User: How can a minibinder grip an exposed β-sheet where greasy side chains lie among charged ones? My target is an exosome protein from Ignisphaera.

Target sequence: MQSPESRKVTLSEVIISTLCHATENCSKVKQAILNLIPPHIAPSTHIAENTVRGFYGNLITVLEARFKGEEAYSVLKHVANLLSELDRRYVVNSLEIRYDPKANKVFIRIDKQGAYLGKPAVSEGDDTVKLVLSFSMLRSAEGVRKLLEEIFFGKGAQG

Starting binder: MSEFEKEMEKIIKEIVKKYGLTPEEEHALKVYYRALENMSPRDRQEFLRLGGFSPKELKAMDELEKRYEELRDKFNQ

Here is the predicted structure of the unmutated complex.
């Protein structure tokens, strides 16, 4: 029925991460992550915190949430619904700079302030929330593009 | 644990011994390992800039990154 070459790339994992700087309120930074998670998943989500102190005493906390399988799809769909259509198109149209074929991952940066306010926007600047989309079953840039098109713009994306 | 992860654990232990890292420095190195898996090269640089790490810590992290990329390339052949 389907050719092997058109067989599916699968989204296997979504990681949402960000840095909480020494001068930031980490509770607010955690909220930026939580706003990207569907409300029915967010209450049970563990946000890992890893704080490091460099030689000069600067504290950085890495905040990270991981989602696998069906939850990964749900999280990405939730983010897609929050993003403007222009931002969704921008991500897909710039996939070549976001997709790492060796890792089979896509990297998307979201403005941290916008995520905190519940109005996430794609950003190429600093101080961002990072989405890492890990794919499996097939290592294909075109397959990743097709899957993202379906998630961002397919009937499921409208519903 | 995957074969890749097992190899990375060995590499981390070797780097800790080579540079004489303290437990706190070893923790920072392990957090950087997670950054290698979860962050783009640009986002990794943001972590390194903000951390205020010593020259010893930075050398260890640089070696970890080089060995991570080499191992990743071997597993992707």
């Amino acid at each position: 029925m389907q050719s092997p070459e058109s067989r599916k790339v699968t989204l296997s994992e979504v990681i949402i991460s960000t840095l909480c700087h020494a001068t930031e309120n980490c509770s607010k930074v955690k909220q930026a992550i939580l706003n990207l998670i569907p409300p029915h998943i967010a209450p049970s989500t563990h946000i890992a915190e890893n704080t490091v102190r460099g030689f000069y005493g600067n504290l950085i906390t890495v905040l990270e949430a991981r989602f696998k399988g069906e939850e990964a799809y749900s999280v990405l769909k939730h983010v897609a619904n929050l993003l403007s259509e222009l931002d969704r198109r921008y991500v897909v149209n710039s996939l070549e700079i976001r997709y790492d074929p060796k890792a089979n991952k896509v990297f998307i940066r979201i403005d941290k302030q916008g995520a905190y306010l519940g109005k996430p926007a794609v950003s190429e600047g600093d101080d961002t929330v990072k989405l890492v989309l890990s794919f499996s079953m097939l290592r294909s840039a075109e397959g990743v593009r097709k899957l993202l098109e379906e998630i961002f713009f397919g009937k499921g994306a409208q519903g | 644990m995957s074969e890749f992860e097992k190899e990375m654990e060995k590499i981390i232990k070797e780097i800790v011994k080579k540079y004489g890292l303290t437990p706190e420095e070893e923790h920072a190195l392990k957090v950087y390992y997670r950054a290698l898996e979860n962050m783009s090269p640009r986002d990794r640089q943001e972590f390194l800039r903000l951390g205020g790490f010593s020259p010893k810590e930075l050398k260890a992290m640089d070696e970890l990154e080089k060995r991570y990329e080499e191992l990743r390339d071997k597993f992707n052949q």

Reply: It has to cover nonpolar surface while leaving the charges either water or a partner. All the structures and binding outcomes here are computed, not measured. Each variant is compared with the reference, the best design so far.

User: What happens with binder mutations Phe53 to Tyr and Glu69 to Val?

Reply: Predicted affinity falls. Loop residue Phe53 rests on target Val52 and Gly54, whereas tyrosine only grazes Val52, and two neighboring backbone hydrogen bonds disappear. Position 69 has no lasting contact either way, so the added hydroxyl is the likelier cause.

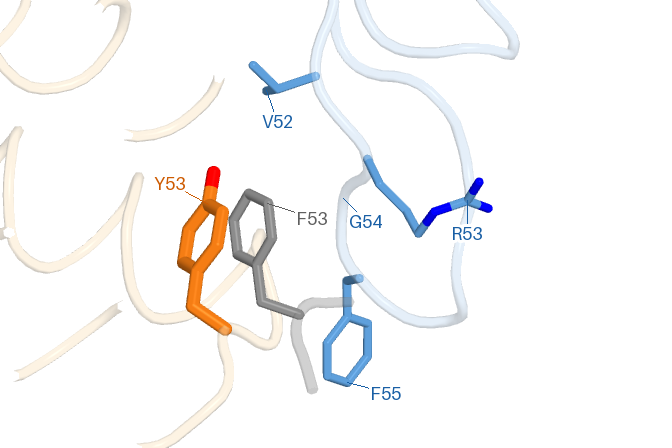
Phe53 to Tyr beside target Val52 and Gly54, with the old side chain gray, the new orange and target residues blue. In every panel, a dashed line is a polar contact in that particular model; the text goes by what most predictions agree on, which may be fewer bonds.

User: And His27 to Gln with Glu46 to Arg?

Reply: The pair is expected to reduce affinity sharply, and no reliable pose emerges. His27 hydrogen-bonds to target Thr51's backbone in the reference, and Glu46 pairs with target Lys130. Disrupting either could matter.

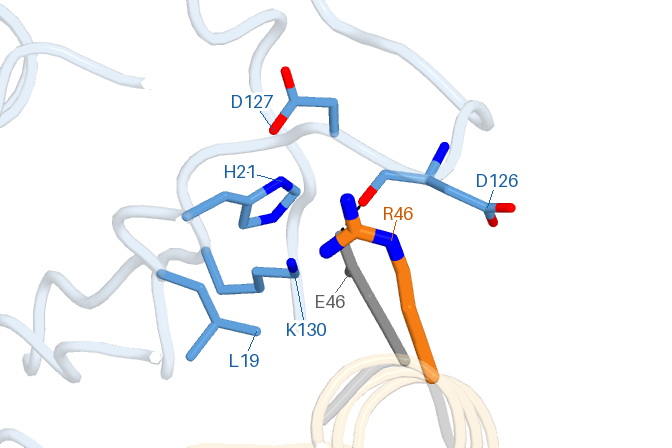
Glu46 to Arg near target Leu19, Asp127 and Lys130.

User: What about Glu37 to Asn?

Reply: Predicted affinity rises, making this the reference. This helix 2 residue keeps its backbone hydrogen bond to target Lys105, while binder Asp43 gains a salt bridge to target Lys130. The local contacts don't explain why.

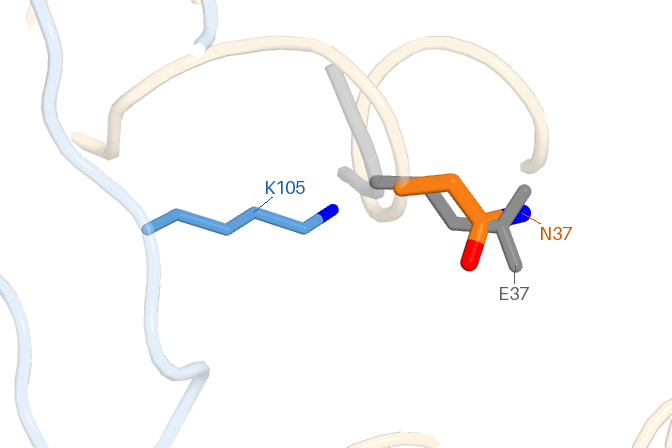
Glu37 to Asn beside target Lys105.

User: Ser40 to Phe with Asp43 to Ser?

Reply: Predicted affinity falls steeply, leaving no dependable pose. Phenylalanine may be too bulky where the loop's serine meets target Phe107, and removing Asp43 takes a charge partner from target Arg109 and Lys130.

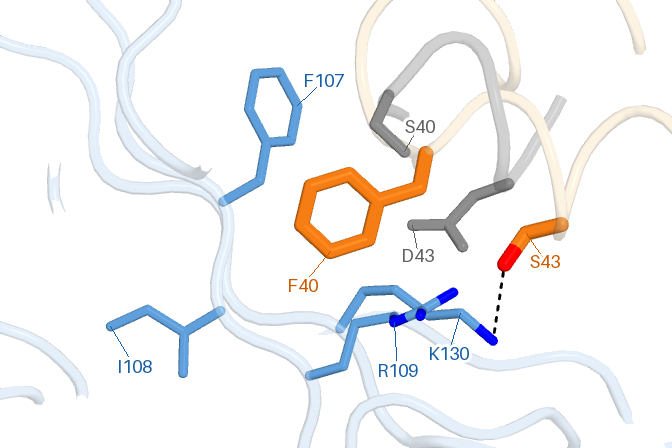
Ser40 to Phe and Asp43 to Ser near target Phe107, Arg109 and Lys130.

User: How do Arg34 to Gly and Arg42 to Gln fare?

Reply: They are expected to reduce affinity greatly, and the binder cannot be placed with confidence. The reference's Arg34 and Arg42 form salt bridges with target Glu64 and Asp126, respectively. Glycine may also loosen helix 2.

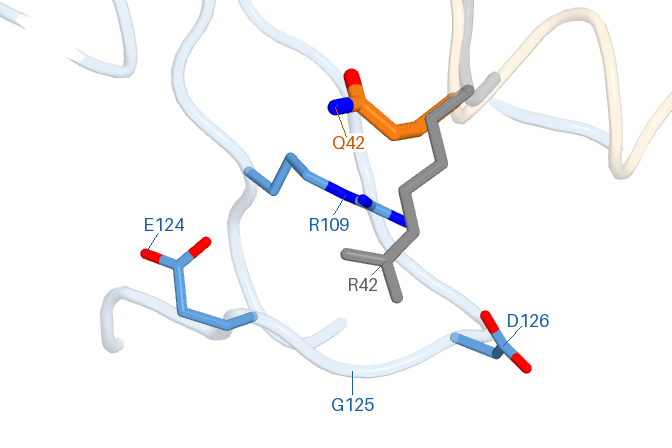
Arg42 to Gln, laid onto the reference pose, near target Arg109, Glu124 and Asp126.

User: Lys13 to Glu?

Reply: Predicted affinity is essentially unchanged, so the reference stays. Neither side chain at this helix 1 position steadily touches the target, which probably makes the charge reversal tolerable.

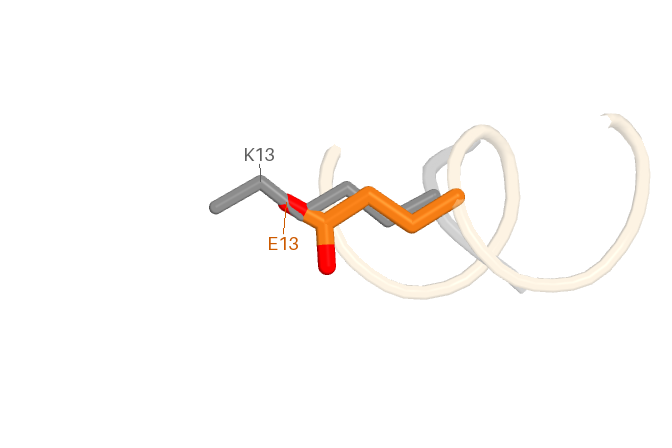
Lys13 to Glu, with no target residue close enough to draw.

User: What about Asp43 to Trp with Asn76 to Asp?

Reply: Predicted affinity falls a long way. Tryptophan in helix 3 lies against target Leu19 and Lys130 but cannot replace the salt bridges to Arg109 and Lys130. Binder position 76 also loses hydrogen bonds to target Lys102 and Arg139.

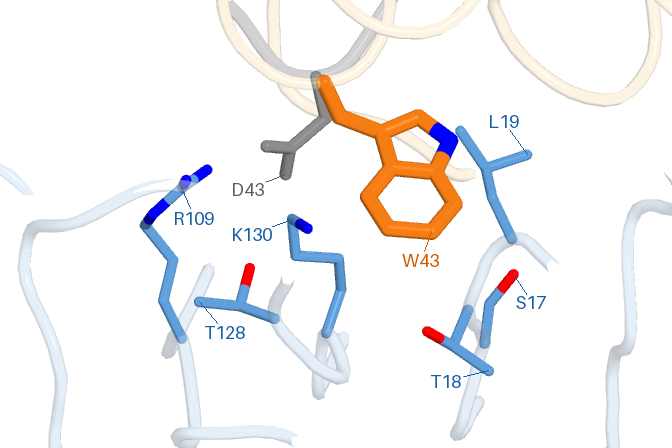
Asp43 to Trp among target Leu19, Arg109 and Lys130.

User: Glu46 to Gly and Asp73 to Pro?

Reply: These are expected to reduce affinity. Glu46 gives up target Leu19 and Lys130, and Asp73 its salt bridge to target Lys102. Both replacements can also destabilize helices, so the blame can't be assigned.

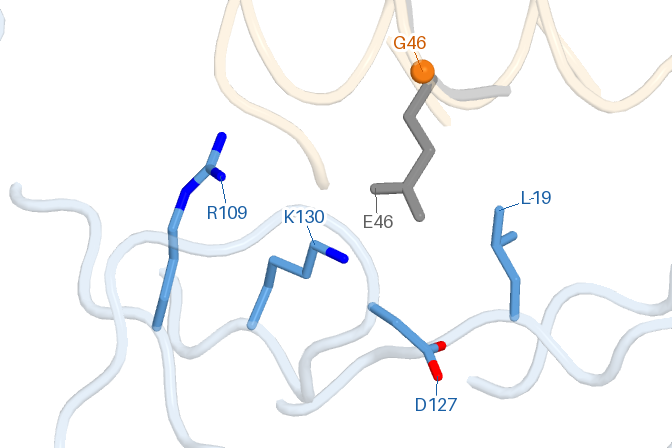
Glu46 to Gly near target Leu19 and Lys130.

User: And Asn38 to Gln with Leu50 to Asp?

Reply: Predicted affinity holds about level, and neither is kept. Gln38 still touches target Ile15 but loses the hydrogen bond to Glu64. Asp50 trades packing against target Ile60 for a hydrogen bond to His21, so losses and gains may cancel.

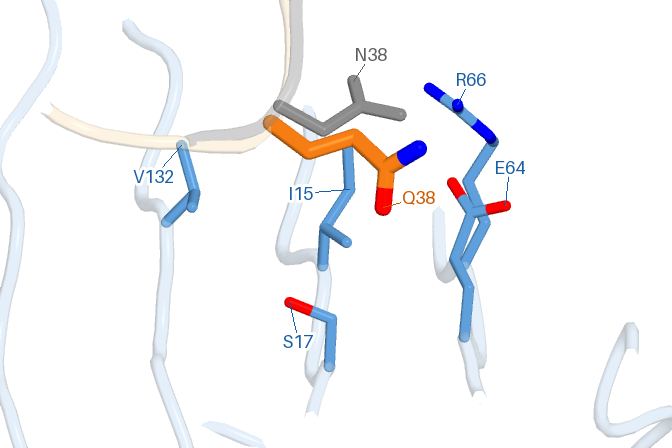
Asn38 to Gln beside target Ile15 and Glu64.

User: Phe53 to Arg with Glu57 to Gln?

Reply: Predicted affinity falls. Arginine merely brushes target Val52 and Phe55, abandoning phenylalanine's close fit, while position 57 loses only a faint contact with target Phe55. Together with the tyrosine variant, this suggests the site prefers a plain nonpolar ring.

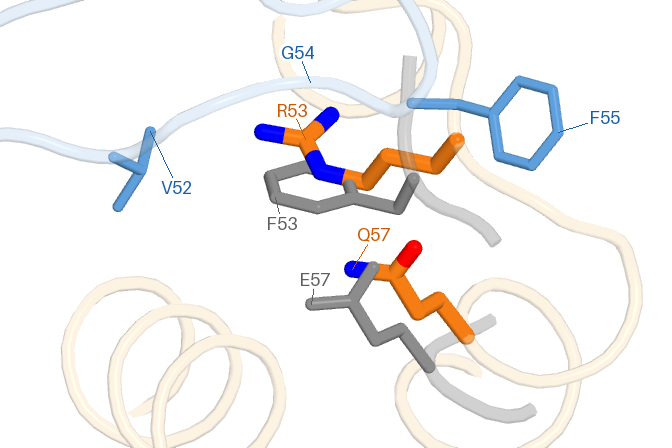
Phe53 to Arg and Glu57 to Gln near target Val52, Gly54 and Phe55.

User: What if Glu57 to Gln comes with Ala35 to Leu?

Reply: That is expected to enhance affinity, and both enter the reference. Leucine reaches from helix 2 to target Val62, which alanine doesn't, and binder Met39 settles against target Leu19 and Lys130. Gln57 makes no lasting contact, so added nonpolar packing is a plausible reason, though neither mutation is isolated.

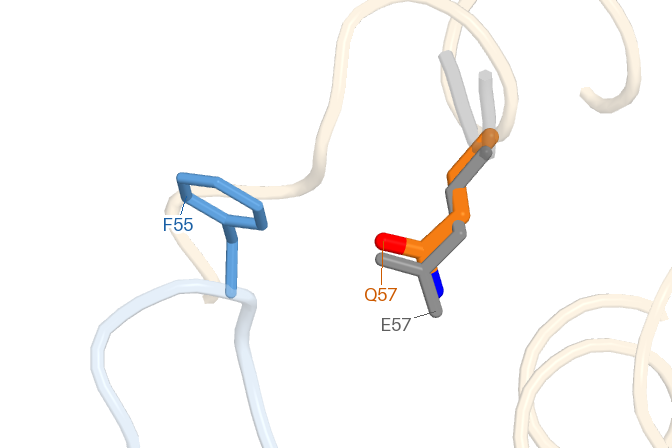
Glu57 to Gln near target Phe55.

User: Met39 to Asp?

Reply: Predicted affinity falls. The loop's methionine covers target Leu19 and Lys130, whereas aspartate only skims Ser17 and Phe107. A short, charged side chain probably can't fill this partly greasy space.

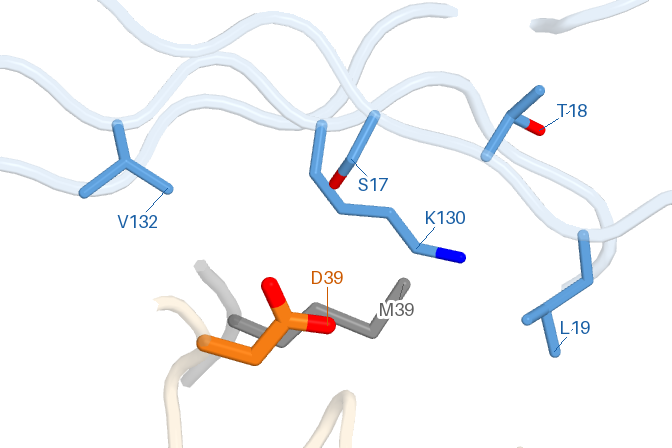
Met39 to Asp near target Ser17, Leu19 and Lys130.

User: How about Glu46 to Arg with Arg72 to Leu?

Reply: This variant is expected to reduce affinity. Arg46 bonds to target His21 and Asp127 but surrenders glutamate's contacts with Leu19 and Lys130. Binder position 72 is marginal before and after, so the exchange at 46 looks unprofitable.

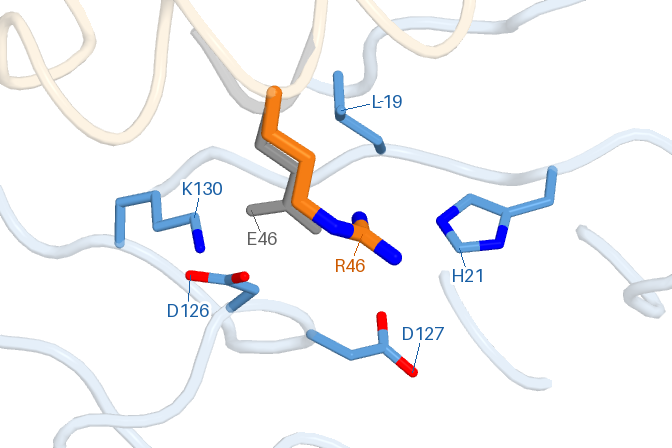
Glu46 to Arg among target His21, Asp126, Asp127 and Lys130.

User: Asp43 to Pro and Leu50 to Asn?

Reply: Predicted affinity falls heavily. Proline touches target Arg109 and Lys130 without balancing their charge, and Asn50 loses target Ile60 and Asn58. An earlier variant tolerates aspartate at binder position 50, which points toward the proline.

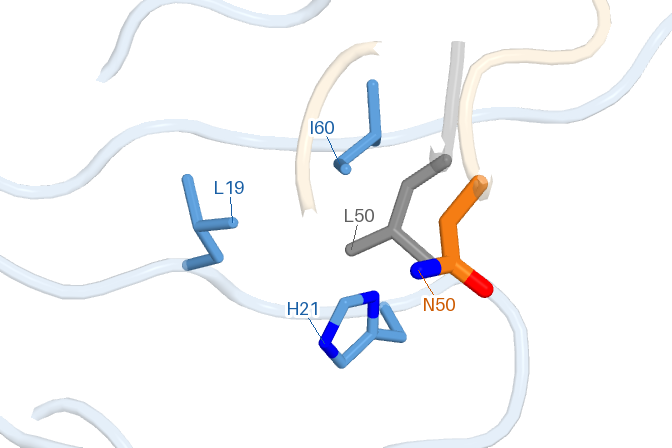
Leu50 to Asn near target Leu19, His21 and Ile60.

User: What do Arg42 to Glu and Arg49 to Glu do?

Reply: Predicted affinity hardly moves, and the reference stands. Both helix 3 arginines lose salt bridges to target Asp126, perhaps offset by relieving repulsion between binder Arg42 and target Arg109. This hints that Arg34 to Gly is the costlier half of its earlier pair.

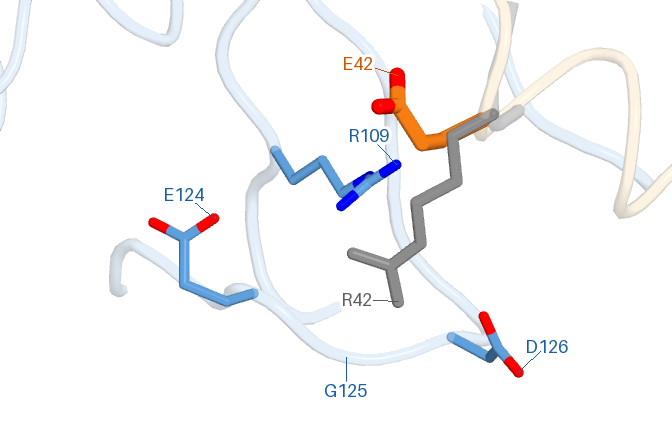
Arg42 to Glu near target Arg109, Glu124 and Asp126.

User: Phe47 to Ile with Ser54 to Ala?

Reply: Together they are expected to reduce affinity. Phe47 in helix 3 spans target Leu19, Val52, Ile60 and Val62, while isoleucine reaches only Leu19. Ala54 keeps serine's contact with target Phe55, so poorer coverage of the nonpolar patch is the likely cost.

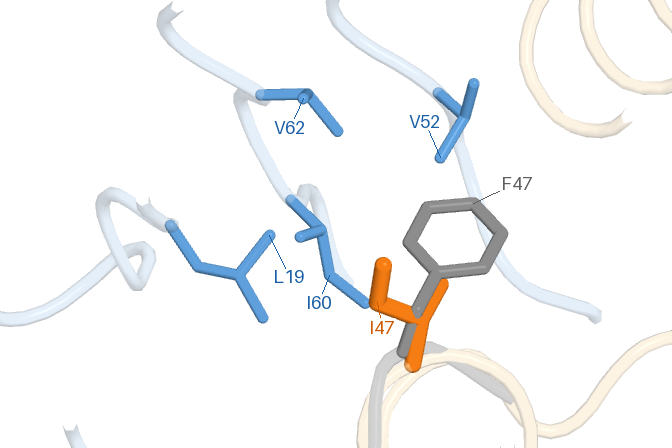
Phe47 to Ile over target Leu19, Val52, Ile60 and Val62.

User: Ala28 to Gly and Asn76 to Asp?

Reply: Predicted affinity stays much the same, and neither carries forward. Gly28 has less contact with target Val52, and Asp76 drops the hydrogen bonds to target Lys102 and Arg139. Those seem dispensable, implicating Asp43 to Trp in the earlier pairing.

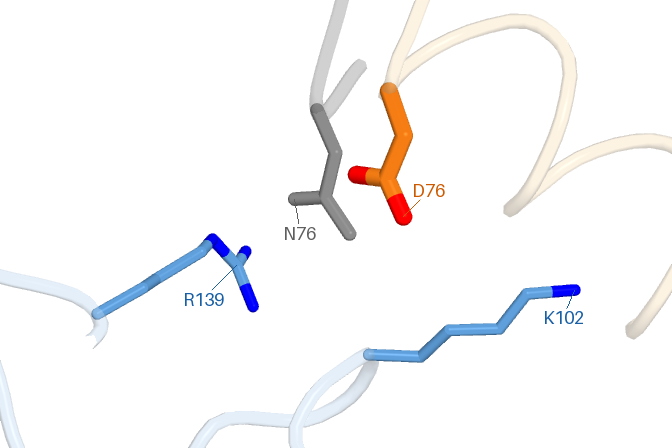
Asn76 to Asp near target Lys102 and Arg139.

User: And Met39 to Trp with Gln57 to Arg?

Reply: Predicted affinity rises, giving a new reference. Tryptophan retains target Leu19 and Lys130, extends over Ser17 and Thr18, and hydrogen-bonds to Ser17, as suits a broad ring bearing an NH. Arg57 reaches from helix 4 to target Arg53's backbone, a hydrogen bond glutamine lacks. Either or both may help.

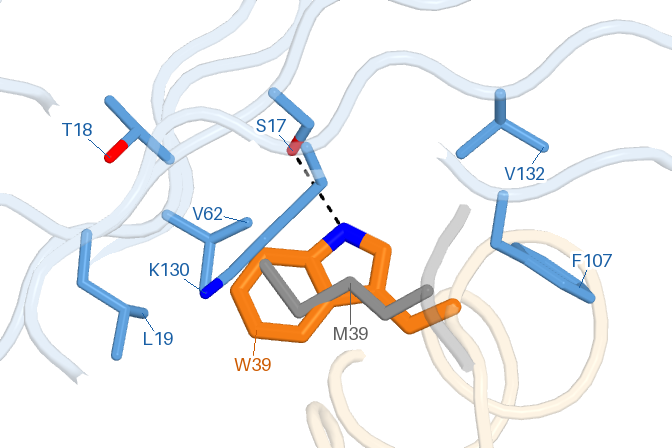
Met39 to Trp against target Ser17, Thr18, Leu19 and Lys130.

User: Which design is best overall?

Reply: That latest variant, whose predicted affinity is far above the starting binder's and whose interface is confidently modelled. Its net mutations are Ala35 to Leu, Glu37 to Asn, Met39 to Trp and Glu57 to Arg.

Final binder: MSEFEKEMEKIIKEIVKKYGLTPEEEHALKVYYRLLNNWSPRDRQEFLRLGGFSPKRLKAMDELEKRYEELRDKFNQ

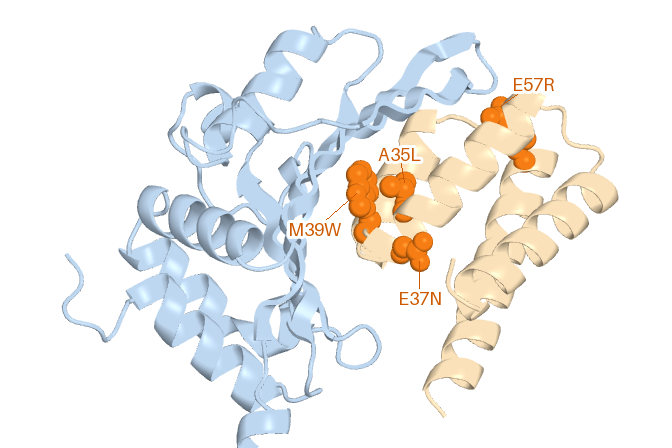
The whole final complex, with the target pale blue, the binder pale orange and side chains that differ from the start as orange spheres.

User: So what does this target want from a binder?

Reply: The predictions favor aromatic cover for the sheet, with acids alongside. On the binder, that means Phe47 over target Val52 and Val62, Phe53 against target Val52 and Gly54, and a large, mostly nonpolar residue at 39 over target Leu19. Binder Asp43 should meet target Arg109 and Lys130, with binder Glu46 sharing that lysine. They also favor binder Asn37 and, less certainly because these change only in pairs, Arg34, Leu35, Ser40 and Arg57.

They argue against removing the acids at binder positions 43 and 46, putting aspartate at 39, shrinking Phe47 or making Phe53 more polar.